# Substitutions in a minibinder against a Vibrio MarR family regulator

The target is a MarR family transcriptional regulator from Vibrio.

Target sequence: MAMNLYHELVRGRIYEGKHFGLNADDISQRTGLSIHVAIALIHRLIDNELVEKYGFKDDVSYRAANIPSHLDKTSAPMSIFQYVNRSIGRVDFKDLA

Starting minibinder sequence: SRKAKRKLKRRIRAFKKLLKKAIKIVKENRNDKKKILKKVEKELKKFLKKNGLPPDNKLVRQIRNLVKNKSPDEIIFLLRILIFMAEFALAQ

Backbone model:
Amino acid sequence: MAMNLYHELVRGRIYEGKHFGLNADDISQRTGLSIHVAIALIHRLIDNELVEKYGFKDDVSYRAANIPSHLDKTSAPMSIFQYVNRSIGRVDFKDLA
Amino acid sequence: SRKAKRKLKRRIRAFKKLLKKAIKIVKENRNDKKKILKKVEKELKKFLKKNGLPPDNKLVRQIRNLVKNKSPDEIIFLLRILIFMAEFALAQ
């Protein structure tokens, strides 16, 4: 659910360009999350420097940030999960048990 | 068990802190891959010892390989995604 939110922003950046962004209402509508949950997840993504706030005052949108440039240049549409799995393997936090 | 779940969550929080330290190390040493490897390895060993984890822990091995094989910008990006994923594991 939260990774679906991040995936939507990354997908929009790939298809529409670096200026692609969604406001909180757009994110809520696309993800099915309440606006309060969507805002909380957006703030976590901003704290992780994966998303940045763009715009001014009442016209604020959110967009994917800090994507390595060579990922975009392959033109191979790949989910973030597929990229992580190819790069470092399957991630399972139960391995810390 | 609830005790085992709390212990796992504590280790995930410690792992998240390790990932943040690794990002800082990469940012501070972008032009010196040998220094990145040395400093991150020190933190990985400290994390394993502090949390009573075996030296061949799979997640730590995956971090070690990621740092070895990727560019600084890729390392930082992947570590940010791992931190985000860890936050969701903690919310469960």
């Amino acid at each position: 659910m939260a990774m679906n939110l991040y995936h939507e922003l990354v997908r929009g950046r790939i298809y529409e360009g670096k200026h692609f962004g969604l406001n909180a209402d757009d994110i809520s509508q696309r993800t099915g999350l309440s606006i309060h949950v969507a805002i909380a997840l957006i703030h976590r993504l901003i704290d992780n420097e994966l998303v940045e706030k763009y715009g001014f005052k009442d016209d604020v949108s959110y967009r994917a940030a800090n994507i390595p440039s060579h990922l975009d240049k392959t033109s191979a549409p790949m989910s973030i999960f597929q990229y992580v799995n190819r790069s470092i393997g399957r991630v399972d936090f139960k391995d810390l048990a | 068990s609830r005790k085992a779940k709390r212990k796992l969550k504590r280790r995930i929080r410690a792992f998240k802190k390790l990932l943040k330290k690794a990002i800082k190390i990469v940012k501070e040493n972008r032009n010196d891959k040998k220094k990145i490897l040395k400093k991150v390895e020190k933190e990985l060993k400290k994390f394993l010892k502090k949390n009573g984890l075996p030296p061949d822990n799979k997640l730590v091995r995956q971090i070690r390989n990621l740092v070895k094989n990727k560019s600084p910008d890729e390392i930082i990006f992947l570590l940010r995604i791992l931190i985000f994923m860890a936050e969701f594991a903690l919310a469960q």

All structures and effects described here come from computational predictions of the binding interface, not from measurements.

## Step 1: L53E/N57S/F77P/R80E

In a binder loop, Leu53 touches target Leu96 and Asn57 hydrogen-bonds to the backbone of target Asp95. On binder helix 4, Phe77 rests against target Leu50, Ile67, Pro68, Leu71, Ile80 and Tyr83, while Arg80 forms a salt bridge with target Glu49.

The predicted effect is strongly negative, and the starting design remains the current lead. The binder shifts, Ser57 only grazes the target, and the other new residues make no lasting contact. Proline probably does much of the harm, since it removes a large hydrophobic ring and tends to disrupt helices, but it is not tested alone.

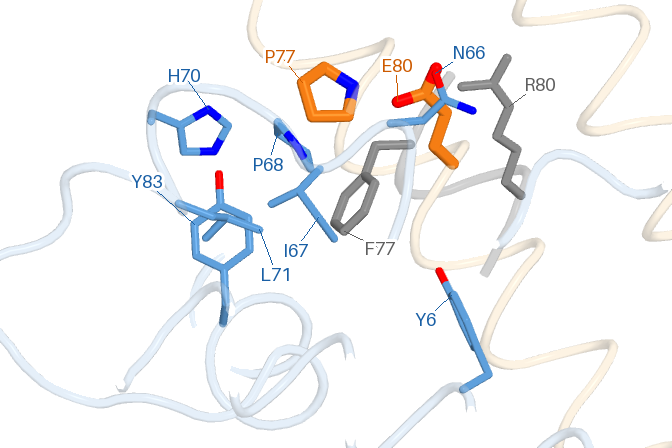
F77P and R80E, with old side chains in gray, new ones in orange and target residues, including Ile67, Pro68, Leu71 and Tyr83, in blue. Throughout, dashed lines are the polar contacts of just the one model drawn; the text counts only contacts that most of the models share.

## Step 2: I12V

Ile12, on binder helix 1, lies against target Phe93. Shortening it to valine has a neutral predicted effect and is not retained. Val12 still reaches the ring, which suggests that the extra carbon of isoleucine adds little.

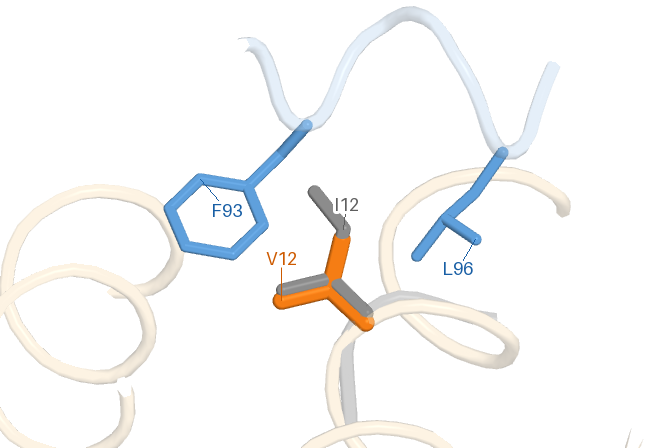
I12V beside target Phe93 and Leu96.

## Step 3: E87R/F88Y

On binder helix 4, Glu87 hydrogen-bonds to target Asn48, and Phe88 touches target Ala2 and Leu41. The pair has a negative predicted effect and is dropped. Arg87 keeps the hydrogen bond, but Tyr88 has no stable partner. A positive charge near target Arg44 or a hydroxyl at a nonpolar contact could each be responsible.

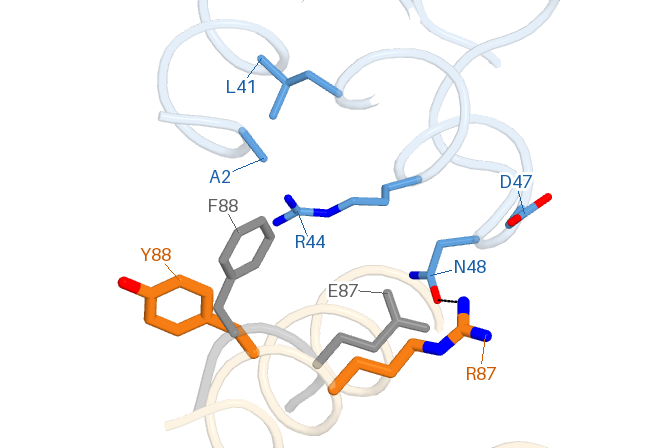
E87R and F88Y with target Ala2, Leu41, Arg44, Asp47 and Asn48.

## Step 4: R11E/K70I/I81N/A89V

Arg11 on binder helix 1 hydrogen-bonds to the backbone of target Leu96, and binder loop residue Lys70 to target Ser87. On binder helix 4, Ile81 sits among target Leu50, Ile80 and Val84, and Ala89 touches target Phe93.

The predicted effect is sharply negative, so the current lead stands. The variant cannot be placed reliably on the target, leaving its contacts unknown. Putting a polar amide into the hydrophobic site of binder Ile81 is one plausible cause.

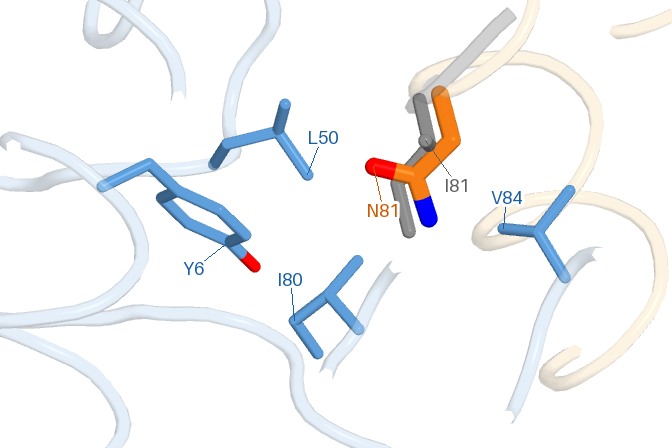
I81N, with the variant laid onto the earlier design's pose, near target Tyr6, Leu50, Ile80 and Val84.

## Step 5: I83S/M85E

Both positions lie on binder helix 4, where Ile83 just brushes target Asn48 and Met85 contacts target Val91 and Phe93. The predicted effect is positive, and this variant becomes the current lead.

Ser83 now hydrogen-bonds to target Asn48, which also gains contact with binder Phe84. Glu85 stays against target Phe93. A small hydroxyl group probably suits the asparagine amide better than isoleucine does, although either substitution may supply the gain.

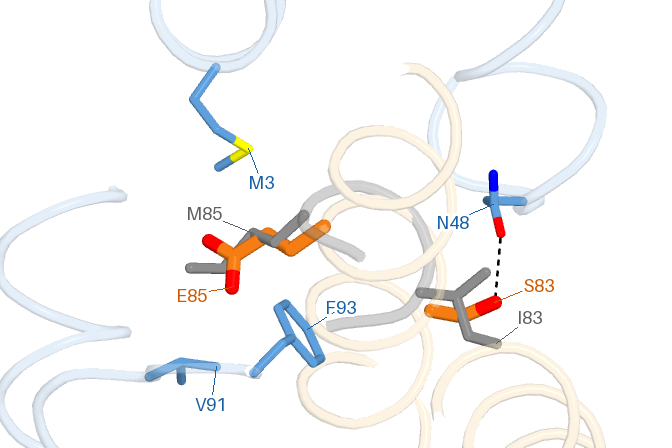
M85E and I83S with target Met3, Asn48, Val91 and Phe93.

## Step 6: N31K/E41Q

Neither Asn31, in a binder loop, nor Glu41, on binder helix 2, makes a persistent contact with the target. The prediction is essentially unchanged, and the current lead is kept. The new side chains also stay off the interface, which likely explains the result.

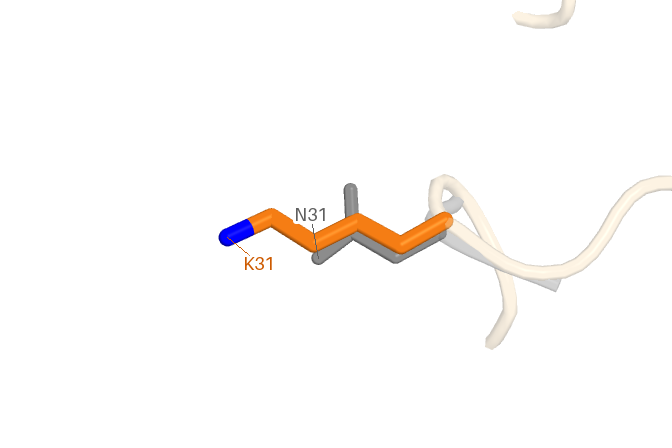
N31K, with no target residue close enough to be drawn.

## Step 7: K27L/L82H

Lys27 on binder helix 1 forms a salt bridge with target Glu49, and Leu82 on helix 4 lies against target Ile88 and Val91. A strongly negative predicted effect rules the pair out. Leu27 no longer engages the target, while His82 keeps the same neighbors. The cost may come from the lost charge pair, from a polar ring against aliphatic side chains, or from both.

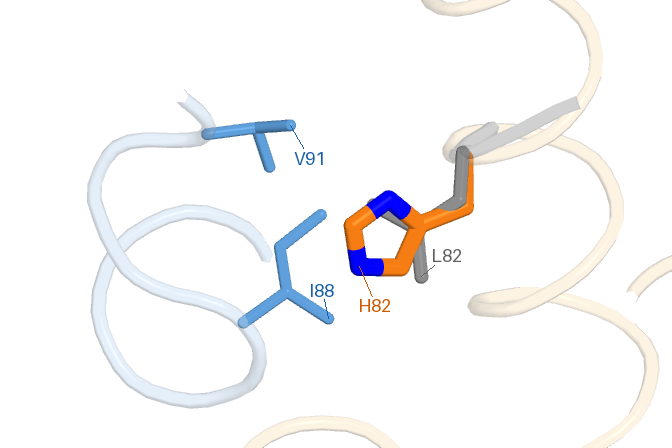
L82H against target Ile88 and Val91.

## Step 8: R80M

In the current lead, Arg80 on helix 4 forms a salt bridge with target Glu49 and also touches target Leu50 and Asn66. With methionine here the predicted effect is negative, so arginine stays. Met80 still lies along target Glu49 and Leu50, but loses the salt bridge and the Asn66 contact. Because the substitution is made alone, it suggests that the charged tip of arginine provides something that packing cannot replace.

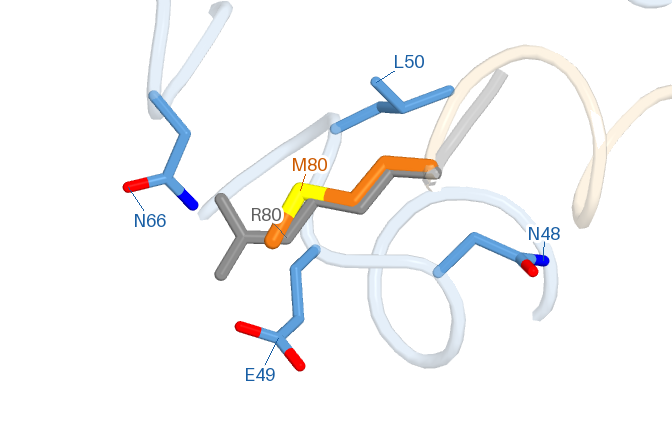
R80M near target Asn48, Glu49, Leu50 and Asn66.

## Step 9: E87A

Binder Glu87 hydrogen-bonds to target Asn48 but sits close to the like charge of target Asp47. Trimming it to alanine is neutral in the prediction and is not adopted. Ala87 only skims target Arg44 and Asn48. Relief from repulsion may offset the lost hydrogen bond, or both may be minor.

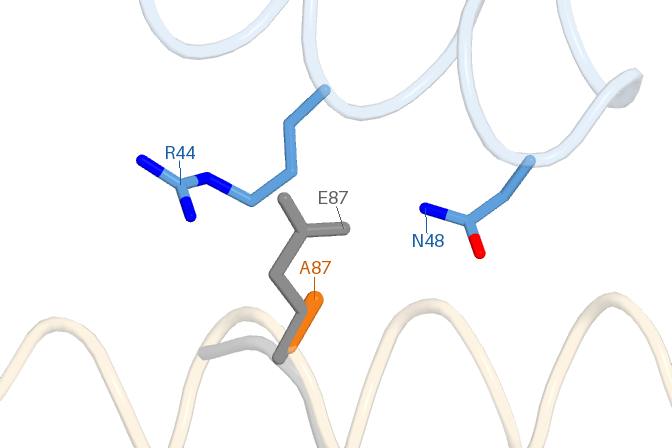
E87A beside target Arg44 and Asn48.

## Step 10: F77V/F84H

Both rings project from binder helix 4. Phe77 contacts target Tyr6, Leu50, Pro68, Leu71, Ile80 and Tyr83, while Phe84 is surrounded by target Ala2, Met3, Leu41, Arg44, Leu45, Asn48 and Leu50.

The predicted effect is large and negative, and both phenylalanines are retained. No dependable arrangement of the complex emerges. Valine is presumably too small for the first site and histidine too polar for the second, though their effects cannot be separated.

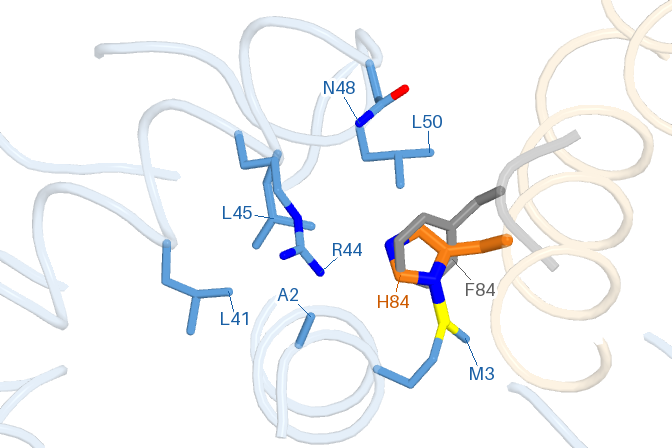
F84H with target residues including Met3, Leu41, Leu45 and Leu50.

## Step 11: A91E

Ala91, at the end of binder helix 4, makes only marginal contact with target Arg44. Glutamate leaves the prediction about level, and the current lead is unchanged. Glu91 does rest against that arginine and form a salt bridge with it. A charge pair at the edge of an interface may gain little because water competes for both partners.

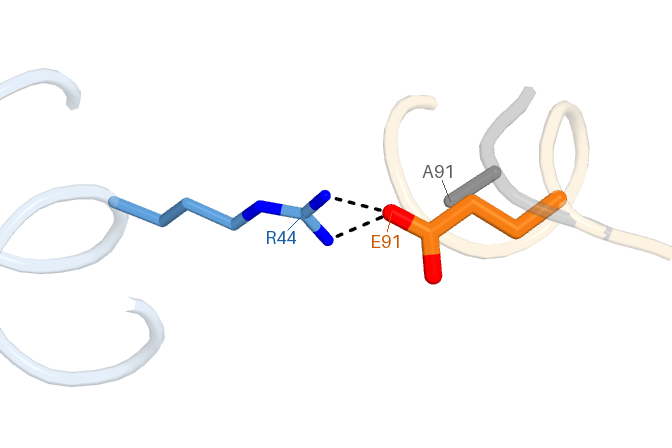
A91E next to target Arg44.

## Step 12: K70Q

Lys70, in the binder loop before helix 4, touches and hydrogen-bonds to target Ser87. Glutamine has a positive predicted effect and joins I83S/M85E in the current lead.

Gln70 instead lies against target Tyr83 and hydrogen-bonds to it, while binder Glu74 loses its own bond to that tyrosine. Farther away, binder Glu87 gains a salt bridge with target Arg44. A neutral amide may be the better partner for the tyrosine because it is less costly to shield from water than a charged group.

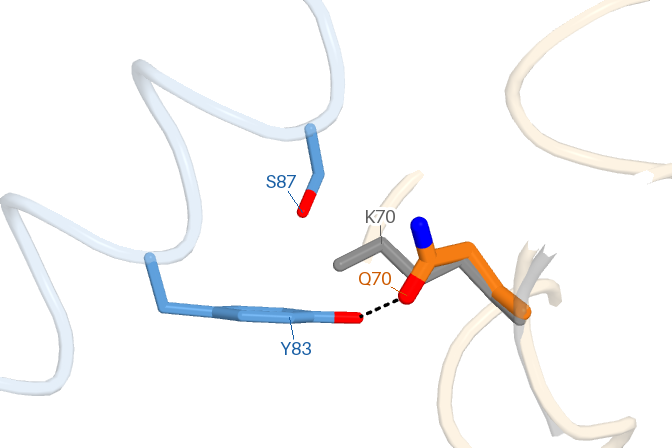
K70Q with target Tyr83 and Ser87.

## Step 13: I12V/F77M/L82Y/A89V

Binder Ile12 and Ala89 both touch target Phe93. Binder Phe77 covers target Leu50, Ile67, Pro68, Leu71, Ile80 and Val84, and binder Leu82 meets target Ile88 and Val91. Together the substitutions have a strongly negative predicted effect and are discarded.

Met77 reaches only target Pro68, whereas the other new residues keep their partners. Since I12V was neutral alone, the poorly filled site at binder position 77 is the likeliest cause, although added bulk at 82 and 89 may contribute.

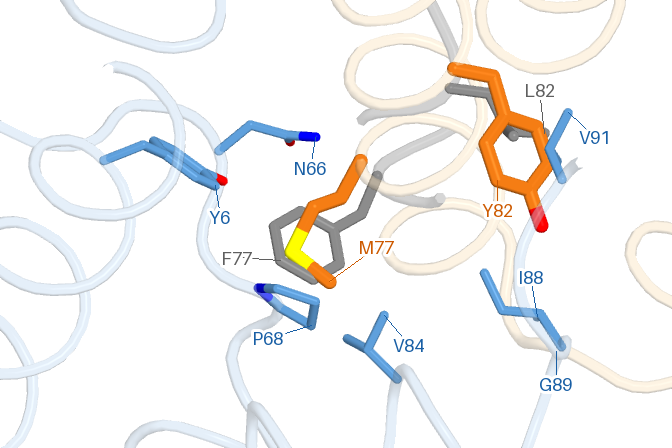
F77M and L82Y with target residues including Pro68, Val84, Ile88 and Val91.

## Step 14: V26A/N29Y/E87D/F88I

Val26 on binder helix 1 and Asn29 in the following loop have no regular target partner. Binder Glu87 pairs with target Arg44 and hydrogen-bonds to target Asn48, while binder Phe88 touches target Ala2 and Leu41. The predicted effect is positive, and all four substitutions enter the current lead.

Asp87 keeps both polar interactions and also rests against target Arg44, despite lying near target Asp47. Ile88 touches only target Ala2, and binder positions 26 and 29 remain off the interface. Binder Lys16 gains a salt bridge with target Asp47, though it also nears the like-charged Arg44. Smaller side chains at 87 and 88 may let this region fit more closely, but no single substitution can be credited.

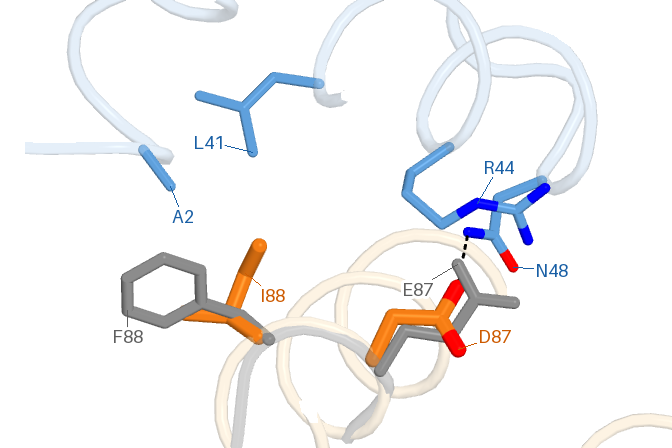
E87D and F88I with target Ala2, Leu41, Arg44 and Asn48.

## Step 15: L53W/K58N/Q62E/D87E

Binder Leu53 touches target Leu96. On binder helix 3, Lys58 contacts target Asp95, and Gln62 hydrogen-bonds to the backbone of target Ile88 and Arg90. Binder Asp87 engages target Arg44 and Asn48. For this set the predicted effect is negative, and the current lead holds.

Trp53 keeps its partner, but Asn58 scarcely reaches the target. Glu62 trades the backbone bonds for a salt bridge with target Arg90. Binder Glu87 loses target Arg44, and the bridge from binder Lys16 disappears. These losses appear to outweigh the new charge pair.

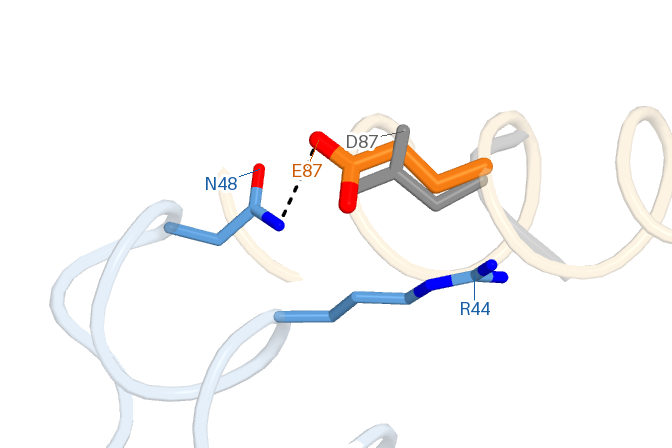
D87E beside target Arg44 and Asn48.

## Step 16: L53F/Q62W/L78Y/F84Y

Binder Leu53 meets target Leu96, and binder Gln62 bonds to the target backbone at Ile88 and Arg90. On binder helix 4, Leu78 contacts target Tyr83, Val84, Ser87 and Ile88, while Phe84 fills the site around target Met3 and Leu45. The predicted effect is heavily negative, and nothing is carried forward.

Phe53 keeps its contact, and Trp62 bonds instead to the backbone of target Ser87. Tyr78 loses target Ser87 and Ile88, while Tyr84 gains a bond to the backbone of target Ala2 but loses target Leu41. The larger side chains probably crowd a closely fitted surface.

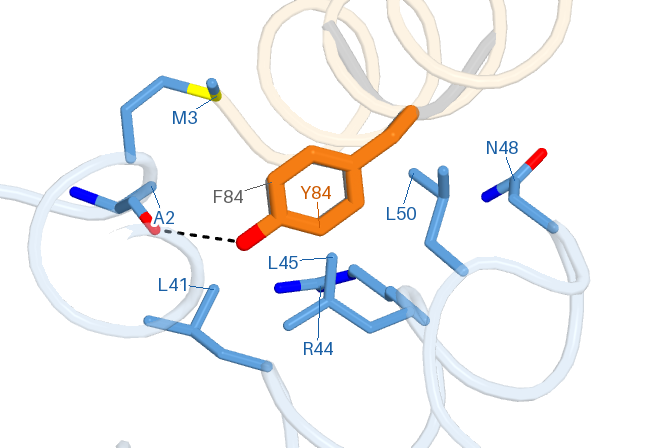
F84Y with target residues including Ala2, Met3, Leu41 and Leu45.

## Step 17: I12K/N57A/K58A/S83R

Binder Ile12 lies against target Phe93, binder Asn57 and Lys58 engage target Asp95, and binder Ser83 hydrogen-bonds to target Asn48. A negative predicted effect leaves the current lead in place.

Ala57 gives up the backbone hydrogen bond, while the other new residues keep their partners. Binder Lys16 also loses its salt bridge. These losses, or the charge of Lys12 beside a hydrophobic ring, could account for the decline.

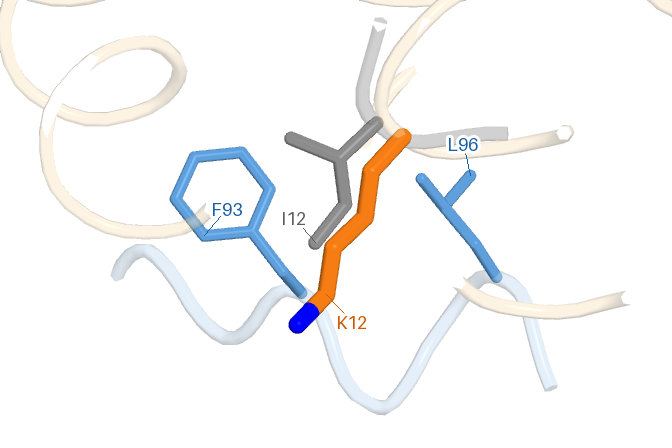
I12K near target Phe93 and Leu96.

## Step 18: R2L/R30P/K58R/Q62K

Arg2 on binder helix 1 and Arg30 in a binder loop make no sustained target contact. Binder Lys58 touches target Asp95, and binder Gln62 bonds to the backbone of target Ile88 and Arg90. The predicted effect is neutral, and the set is not adopted.

Leu2 and Pro30 stay off the interface, while Arg58 and Lys62 preserve the earlier contacts. Lysine can probably stand in for glutamine because both donate hydrogen bonds.

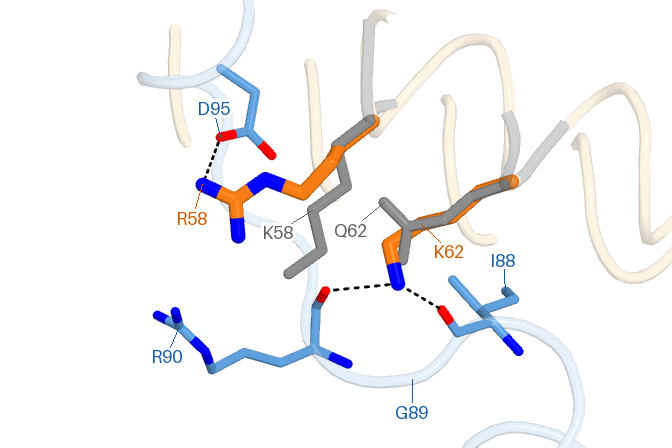
Q62K and K58R with target Ile88, Gly89, Arg90 and Asp95.

## The final design and what the target favors

The best design is the current lead from step 14, carrying V26A/N29Y/K70Q/I83S/M85E/E87D/F88I. Relative to the start, the combined predicted effect is strongly positive, and the interface is modelled with confidence.

Final sequence: SRKAKRKLKRRIRAFKKLLKKAIKIAKEYRNDKKKILKKVEKELKKFLKKNGLPPDNKLVRQIRNLVKNQSPDEIIFLLRILSFEADIALAQ

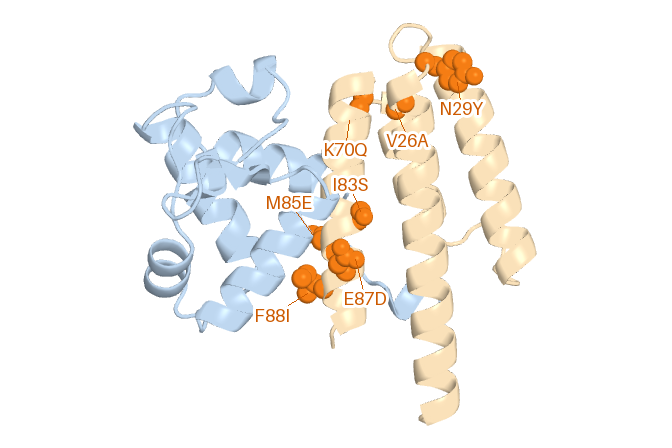
The whole final complex, with the target in pale blue, the binder in pale orange and side chains that differ from the start as orange spheres.

The predictions favor a hydrophobic face on binder helix 4, with phenylalanine at 77 and 84 and aliphatic residues at 78, 81 and 82. A second nonpolar patch, including binder Ile12, Phe15, Leu53 and Leu59, covers target Phe93 and Leu96. The evidence for both comes mostly from contacts and combined substitutions, so individual contributions remain uncertain.

Around this core, the clearest predicted preferences are arginine at binder position 80, facing target Glu49 alongside binder Lys27, and glutamine at 70, facing target Tyr83. Combined substitutions also support serine at 83 for target Asn48 together with glutamate at 85, aspartate at 87 for target Arg44 together with isoleucine at 88, and glutamine or lysine at 62 to bond to the target backbone.

The predictions disfavor variants that shrink binder Phe77, put polar or bulkier groups at 78, 81, 82 or 84, or give up the salt bridges to target Glu49. An extra salt bridge at the rim, or substitutions made only away from the interface, bring no clear predicted gain.